The target is a putative endonuclease from Atopobiaceae.

Target sequence: MTTREVDGAGRAGGLPDYYVYVLECEDGSLYSGITVDVERRMAEHLSQEAPGAKYTRAHRPVALVALWRTSGRSLASKLEYRLHRARRAQKLALVENPDAAGEDYVSLGEAERERYWKAALEPRA

Starting nanobody, numbered sequentially along the chain: EVQLVESGGGLVQTGDSLRLSCAASGSIDNIPLMAWFRQAPGKQRELVARVLVLGNTKYADFAKVRFTISRDTAKQTVYLQMSSLRPEDTAVYYCAVKYDGEDYWGQGTQVTVSS

Folding the sequences together gives this model.
Amino acid sequence: MTTREVDGAGRAGGLPDYYVYVLECEDGSLYSGITVDVERRMAEHLSQEAPGAKYTRAHRPVALVALWRTSGRSLASKLEYRLHRARRAQKLALVENPDAAGEDYVSLGEAERERYWKAALEPRA
Amino acid sequence: EVQLVESGGGLVQTGDSLRLSCAASGSIDNIPLMAWFRQAPGKQRELVARVLVLGNTKYADFAKVRFTISRDTAKQTVYLQMSSLRPEDTAVYYCAVKYDGEDYWGQGTQVTVSS
Repeated sequence: MTTREVDGAGRAGGLPDYYVYVLECEDGSLYSGITVDVERRMAEHLSQEAPGAKYTRAHRPVALVALWRTSGRSLASKLEYRLHRARRAQKLALVENPDAAGEDYVSLGEAERERYWKAALEPRA
Repeated sequence: EVQLVESGGGLVQTGDSLRLSCAASGSIDNIPLMAWFRQAPGKQRELVARVLVLGNTKYADFAKVRFTISRDTAKQTVYLQMSSLRPEDTAVYYCAVKYDGEDYWGQGTQVTVSS
């Protein structure tokens, strides 16, 4: 299931950063999407409200298990599409070896993913 | 179809440790969720802990400090390491697996903790 975000702050001289992510849900299912703002998007999914995806409102996410950064929306959508078409075993293989996504994608490690996830769990005013 | 075989139960004394094991068999891989439940006499079956294929865990409040769930994906086996056992931990412990949209249960293994 995919929820697309529009717009991101552009960098000087290039395309803005986009992120591709995979969530593991409470029932063991996997959800993928793209965003320009990882913390905000994780908070939306965790809220279980309208800004989040329909899928994750019905299947509570419990972990951010993969995260890639790439240049621009087109490359992000390409990896997202690849993830959507992949069978479960193929998705898990990519999550466990994220460099297999290709040279256009920089994988973000467990420490970075946990920081985003923990930040998204913090109460908001 | 998934079949589950539990082992490791028995009679122990307060303060002892036990390790429960549950092996899943069948034409299966990448089991999304493996779990342990327990049911004491006269009580409802309750979750002890569950673990997802990528390692995420969840524990019941009574289990958070004293019990550890783990899995060996290659062996399709889930474990429950129980420490500092108390008489109130006496129950039949059940292995459970969610696979292909269905829930599967083991036959249960008895754990009895004497004073």

Every structure and outcome here reflects how a prediction model sees the interface, and none comes from an experiment.

The first candidate carries L54V, in the binder's CDR2 loop, and the mutation is predicted to diminish binding sharply. In the starting design, Leu54 makes a backbone hydrogen bond to the target's Glu24 and rests against Glu24, Val65, Leu92, Val95 and Glu96. With valine, the nanobody cannot be placed with confidence. Valine is also hydrophobic, but it is shorter and branches closer to the backbone, so it probably cannot reach across this largely nonpolar patch. The starting design remains the incumbent, the best design so far.

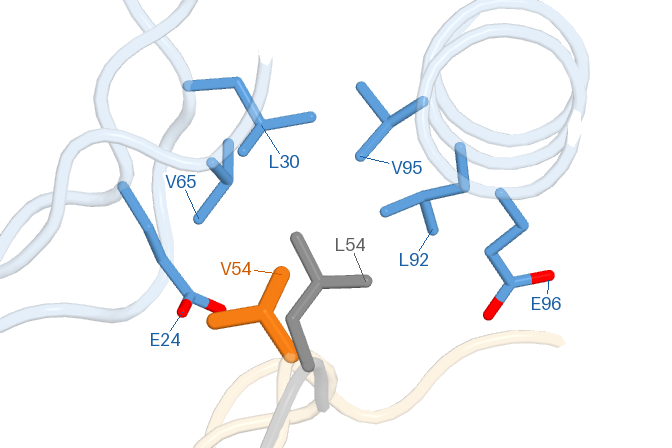
L54V is laid onto the earlier design's pose, with the old side chain gray, the new one orange, and target residues Glu24, Leu30, Val65, Leu92, Val95 and Glu96 blue. Each close-up shows one of several predicted models, with close polar atoms joined by dashes; the text counts only contacts that most of the models share.

With P32V, in CDR1, the predicted effect is negative. The binder's Pro32 lies against the target's Gly28 and Arg88, whereas valine keeps only Gly28. Its neighbours suffer too: binder Asn30 loses its backbone hydrogen bond to Arg88 and its contact with Leu92, and binder Leu33 leaves Asp27. Proline's ring restricts the backbone, so it may be holding this whole stretch in a shape that suits the target.

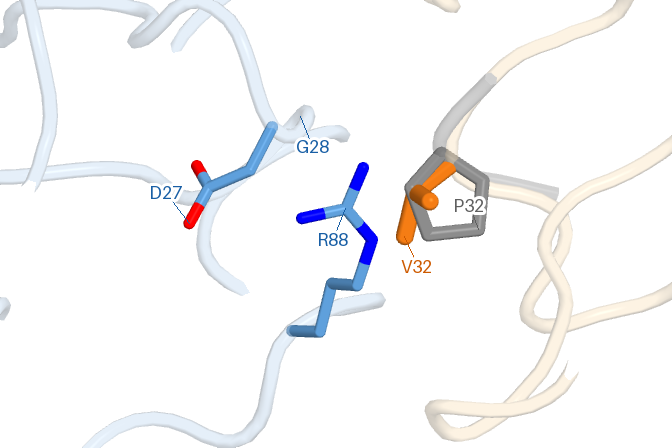
P32V is shown with target residues Asp27, Gly28 and Arg88.

The next candidate has L54Y, and the modelled interaction gets much weaker. Leucine's contacts around the target's Val65, Leu92 and Val95 give way to a complex too uncertain to interpret. Tyrosine brings both a broad ring and a polar hydroxyl. The ring may fit poorly in this version of the loop, or the hydroxyl may be costly to bury against nonpolar side chains.

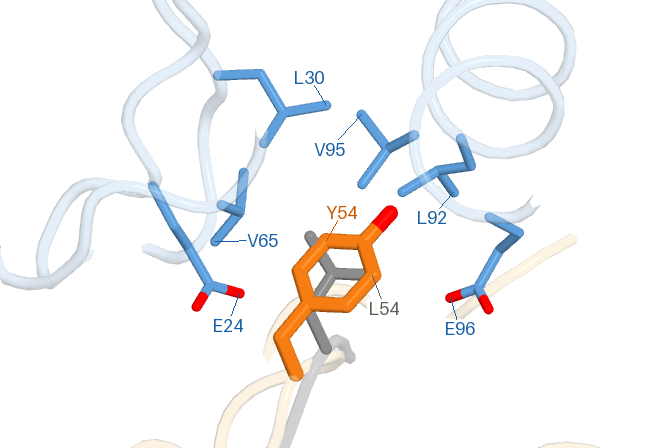
L54Y appears among target residues Glu24, Leu30, Val65, Leu92, Val95 and Glu96.

L52F, also in CDR2, has a strongly negative predicted effect. The binder's Leu52 sits against the target's Glu24 and Gly28, and with phenylalanine no reliable binding arrangement emerges. Contact with a glycine means a close approach to the target's backbone, which may leave little room for a rigid ring.

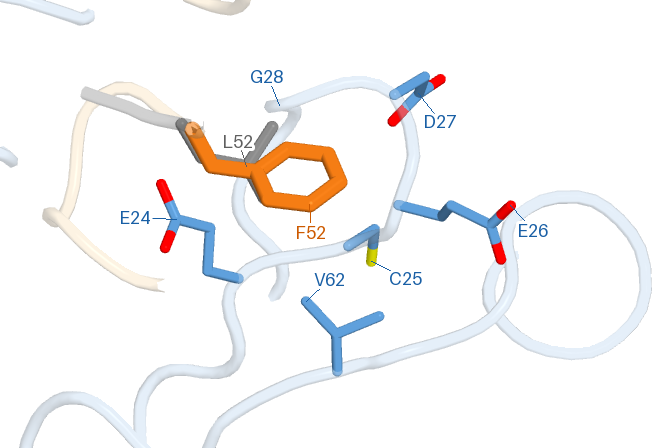
L52F is laid onto the earlier design's pose, beside target residues Glu24 to Gly28 and Val62.

R50H, at the start of CDR2, is predicted to diminish binding greatly. The binder's Arg50 only grazes the target's Glu26 and Val62, yet the histidine variant has no trustworthy placement. Such slight contacts do not explain the loss. One possibility is that a long, positive side chain complements the acidic stretch around Glu26, which the shorter, mostly neutral histidine would do poorly.

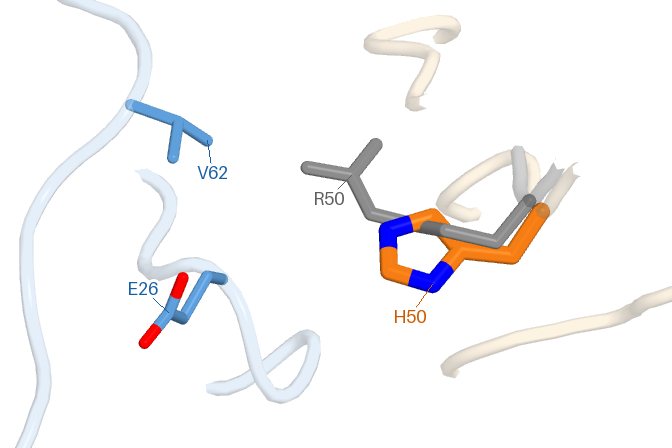
R50H is shown with target residues Glu26 and Val62.

With V53Y, in CDR2, the modelled interaction gets stronger. The binder's Val53 touches only the target's Leu92. Tyrosine keeps that contact and adds a backbone hydrogen bond to the target's Glu24. Because this bond uses the main chain, the side chain probably helps indirectly, with its broad ring settling on Leu92 and positioning the loop. This candidate becomes the incumbent, and Tyr53 is carried forward.

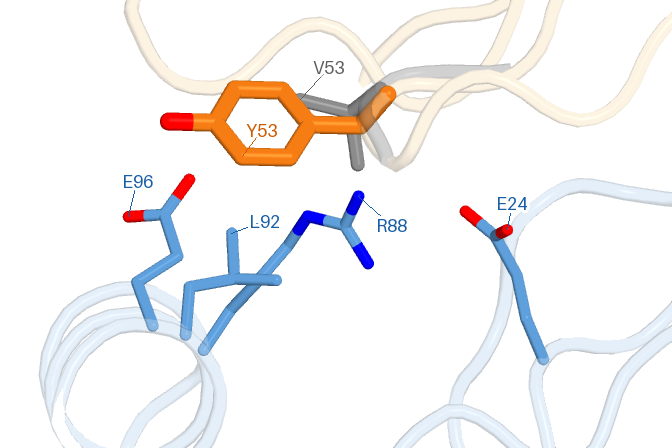
V53Y appears with target residues Glu24, Arg88, Leu92 and Glu96.

On the new incumbent, L52M has a large negative predicted effect. Methionine keeps leucine's contact with the target's Glu24 but trades Gly28 for Glu26, while Lys98, in the binder's CDR3, comes to touch the target's Asp27. These contacts offer no clear reason for the drop. Methionine is more flexible than leucine and lacks its branch, so it may brace the loop less well.

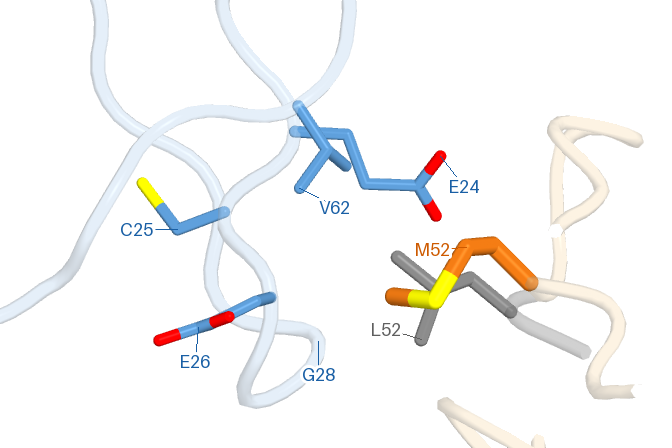
L52M is shown beside target residues Glu24, Cys25, Glu26, Gly28 and Val62.

The candidate with L52I is predicted to diminish binding substantially. Isoleucine touches the target's Glu24 and Gly28 just as leucine does, and binder Lys98 again gains Asp27, so the contacts leave the result unexplained. The two residues are isomers that differ in where the side chain branches. This suggests that binder position 52 is sensitive to exact shape, even when size and hydrophobicity are preserved.

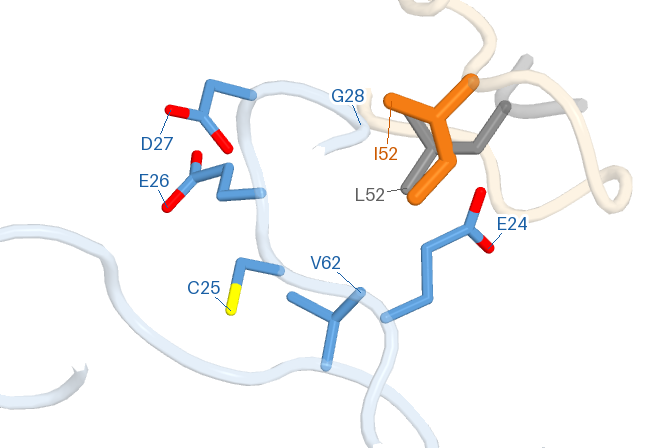
L52I appears beside target residues Glu24 to Gly28 and Val62.

With R50K, the modelled interaction gets weaker. Where arginine makes only marginal contact, lysine donates a hydrogen bond to the backbone of the target's Glu26. Binder Leu52 also gains Glu26, and binder Lys98 gains Asp27, so lost contacts cannot be the explanation. Since lysine keeps the positive charge, charge alone seems insufficient here. Arginine's reach or its flat guanidinium group may provide support that neither lysine nor histidine can.

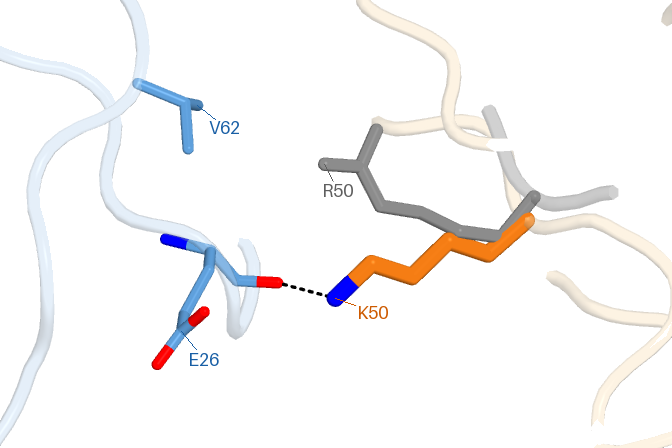
R50K is drawn with target residues Glu26 and Val62.

For I31D, in CDR1, the predicted effect is strongly negative. The binder's Ile31 scarcely reaches the target's Arg88, and with aspartate the position of the nanobody becomes uncertain. A hydrophobic residue with so little target contact may be supporting its own loop. A short, charged side chain would serve that purpose badly, even with an arginine nearby.

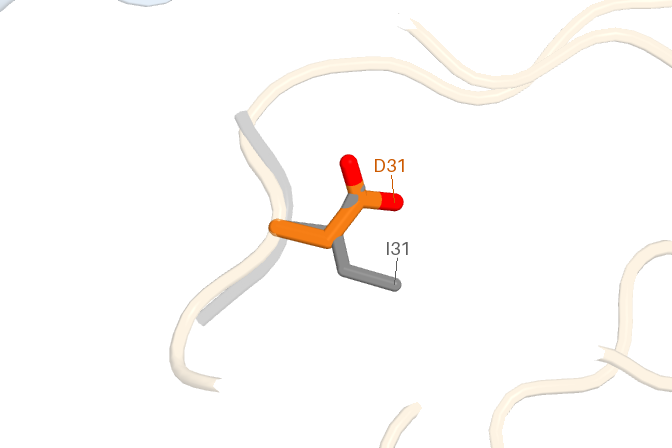
I31D is shown with no target residue close enough to be drawn.

L54F is predicted to boost binding. Phenylalanine retains the backbone hydrogen bond to the target's Glu24 and the contacts with Glu24, Val65, Leu92 and Val95. It gives up Glu96, which binder Tyr53 now touches and hydrogen bonds to. Elsewhere, binder Lys98 gains Asp27 and binder Leu52 loses Gly28.

A large nonpolar ring plausibly suits this patch, where valine seems too small. The contrast with tyrosine points to the hydroxyl as a liability, although L54Y is tested beside Val53 and L54F beside Tyr53, so the comparison is imperfect. The incumbent now carries both V53Y and L54F.

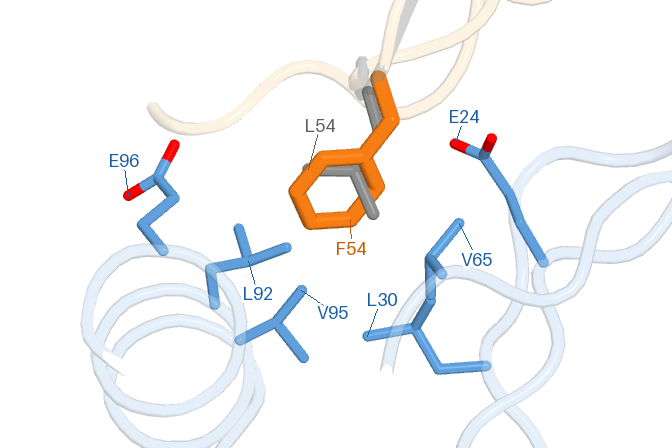
L54F appears among target residues Glu24, Leu30, Val65, Leu92, Val95 and Glu96.

I31D is tried on this incumbent, and the modelled interaction gets far weaker. This time the complex can be interpreted: aspartate, like isoleucine, only brushes the target's Arg88, and it forms no salt bridge. Binder Pro32 loses its contact with Arg88, and binder Lys98 loses Asp27. Changes beyond the mutated residue fit the idea that Ile31 helps to organize the binder's loops.

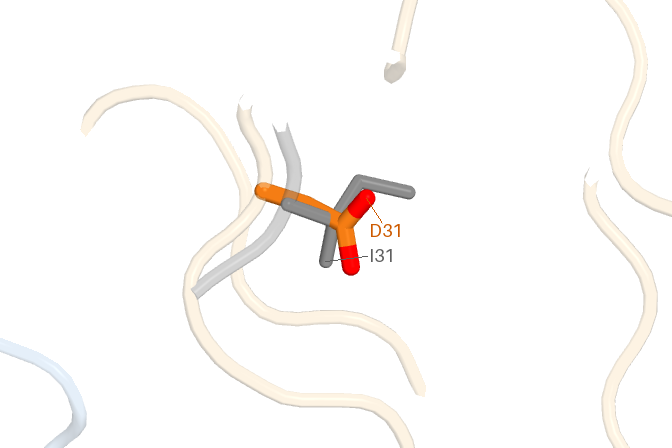
I31D is shown on its own, as no target residue lies near enough to draw.

The next candidate, P32D, is predicted to diminish binding severely. Aspartate stays against the target's Arg88 and forms a salt bridge with it, but proline's contact with Gly28 disappears. So do the backbone hydrogen bond from binder Asn30 to Arg88 and the contact between binder Lys98 and Asp27. Both valine and aspartate at position 32 cost Asn30 that bond, which suggests that the loop shape set by proline is worth more than an added charge pair.

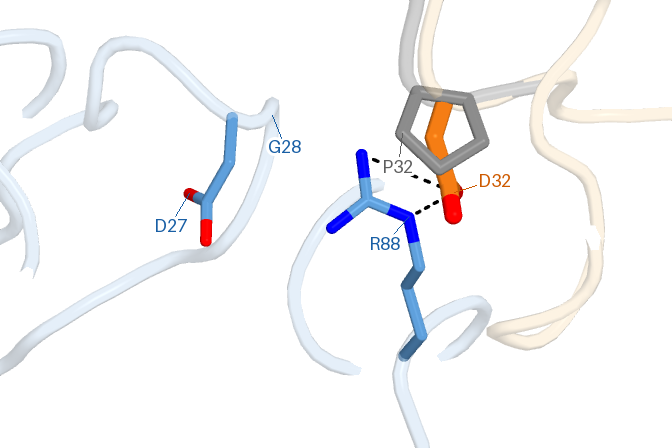
P32D is drawn with target residues Asp27, Gly28 and Arg88.

For L52R, the predicted effect is negative and large. In the incumbent, Leu52 lies against the target's Glu24 and Glu26. Arginine keeps both, extends to Val62 and hydrogen bonds to the backbone of Glu26, but it forms no salt bridge with either glutamate. Meanwhile, binder Leu33 and Lys98 both come away from Asp27. Accommodating the long side chain may disturb the fit along this target loop.

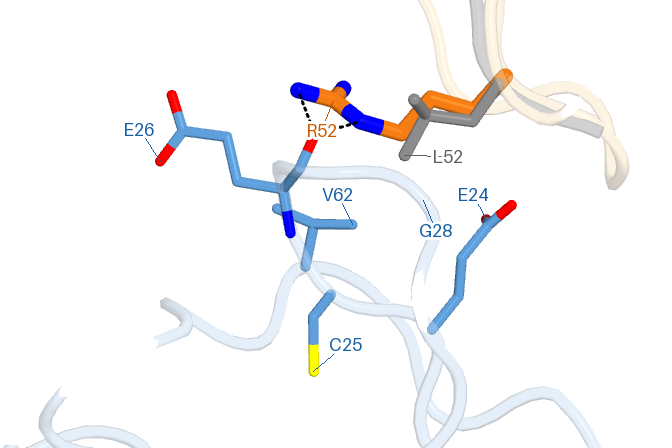
L52R is shown beside target residues Glu24, Cys25, Glu26, Gly28 and Val62.

When L52F is made alongside Tyr53 and Phe54, the modelled interaction gets much weaker. The ring keeps leucine's contacts with the target's Glu24 and Glu26 and adds Val62, while binder Asn56 loses its own contact with Val62. Phenylalanine may therefore be crowding a neighbour, although this exchange alone hardly accounts for so large a loss.

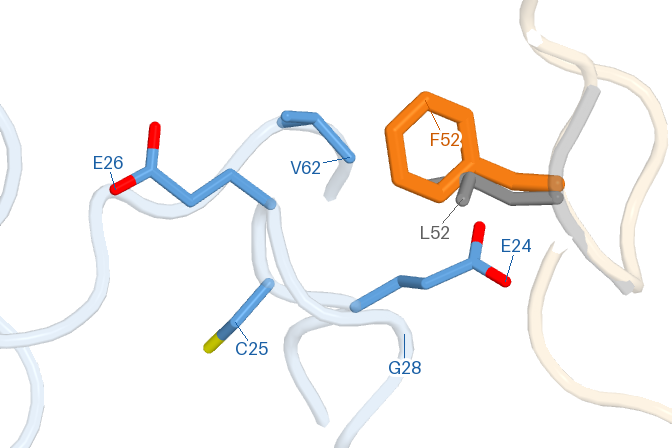
L52F appears with target residues Glu24, Cys25, Glu26, Gly28 and Val62.

L52G is predicted to diminish binding markedly. Without a side chain, the position loses the target's Glu26 and only skims Glu24. Binder Arg50 now forms a salt bridge with Glu26, and binder Lys98 loses Asp27. The new charge pair apparently cannot make up for the missing leucine, whose removal probably leaves a gap and loosens CDR2.

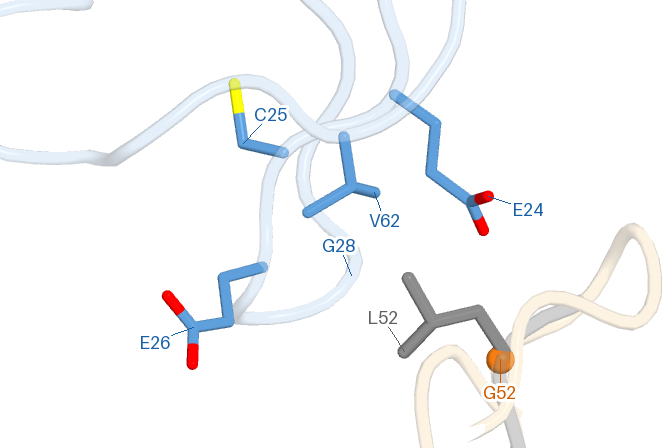
L52G is drawn beside target residues Glu24, Cys25, Glu26, Gly28 and Val62.

The best design overall is the incumbent with V53Y and L54F, and its modelled interaction is much stronger than that of the starting nanobody.

Final sequence: EVQLVESGGGLVQTGDSLRLSCAASGSIDNIPLMAWFRQAPGKQRELVARVLYFGNTKYADFAKVRFTISRDTAKQTVYLQMSSLRPEDTAVYYCAVKYDGEDYWGQGTQVTVSS

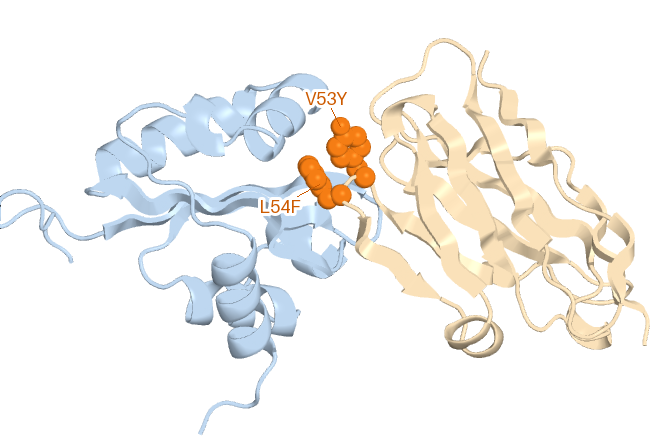
The whole final complex has the target in pale blue and the binder in pale orange, with the V53Y and L54F side chains as orange spheres.

The predictions favor a binder that grips this target mainly through CDR2, and the final interface is modelled with confidence. Binder positions 53 and 54 both make backbone hydrogen bonds to the target's Glu24. Position 53 does well with tyrosine, which can lie against Leu92 and hydrogen bond to Glu96. Position 54 prefers a large, fully nonpolar side chain for the target's Val65, Leu92 and Val95, with phenylalanine the best of those tried. Position 52, against Glu24 and Glu26, favors leucine over every replacement tested.

Around this core, the predictions favor keeping the binder's Pro32 against Gly28 and Arg88, where it appears to position Asn30, and keeping Ile31 and Arg50 despite their slight contact with the target. Binder Leu33 and Lys98 meet Asp27, and Asn56 meets Val62, though no alternatives are tested there. The changes to avoid are shrinking position 54 or giving it a hydroxyl, reshaping position 52, and placing aspartate at 31 or 32. A new salt bridge or hydrogen bond is not enough by itself: several candidates gain one and are still predicted to bind more weakly.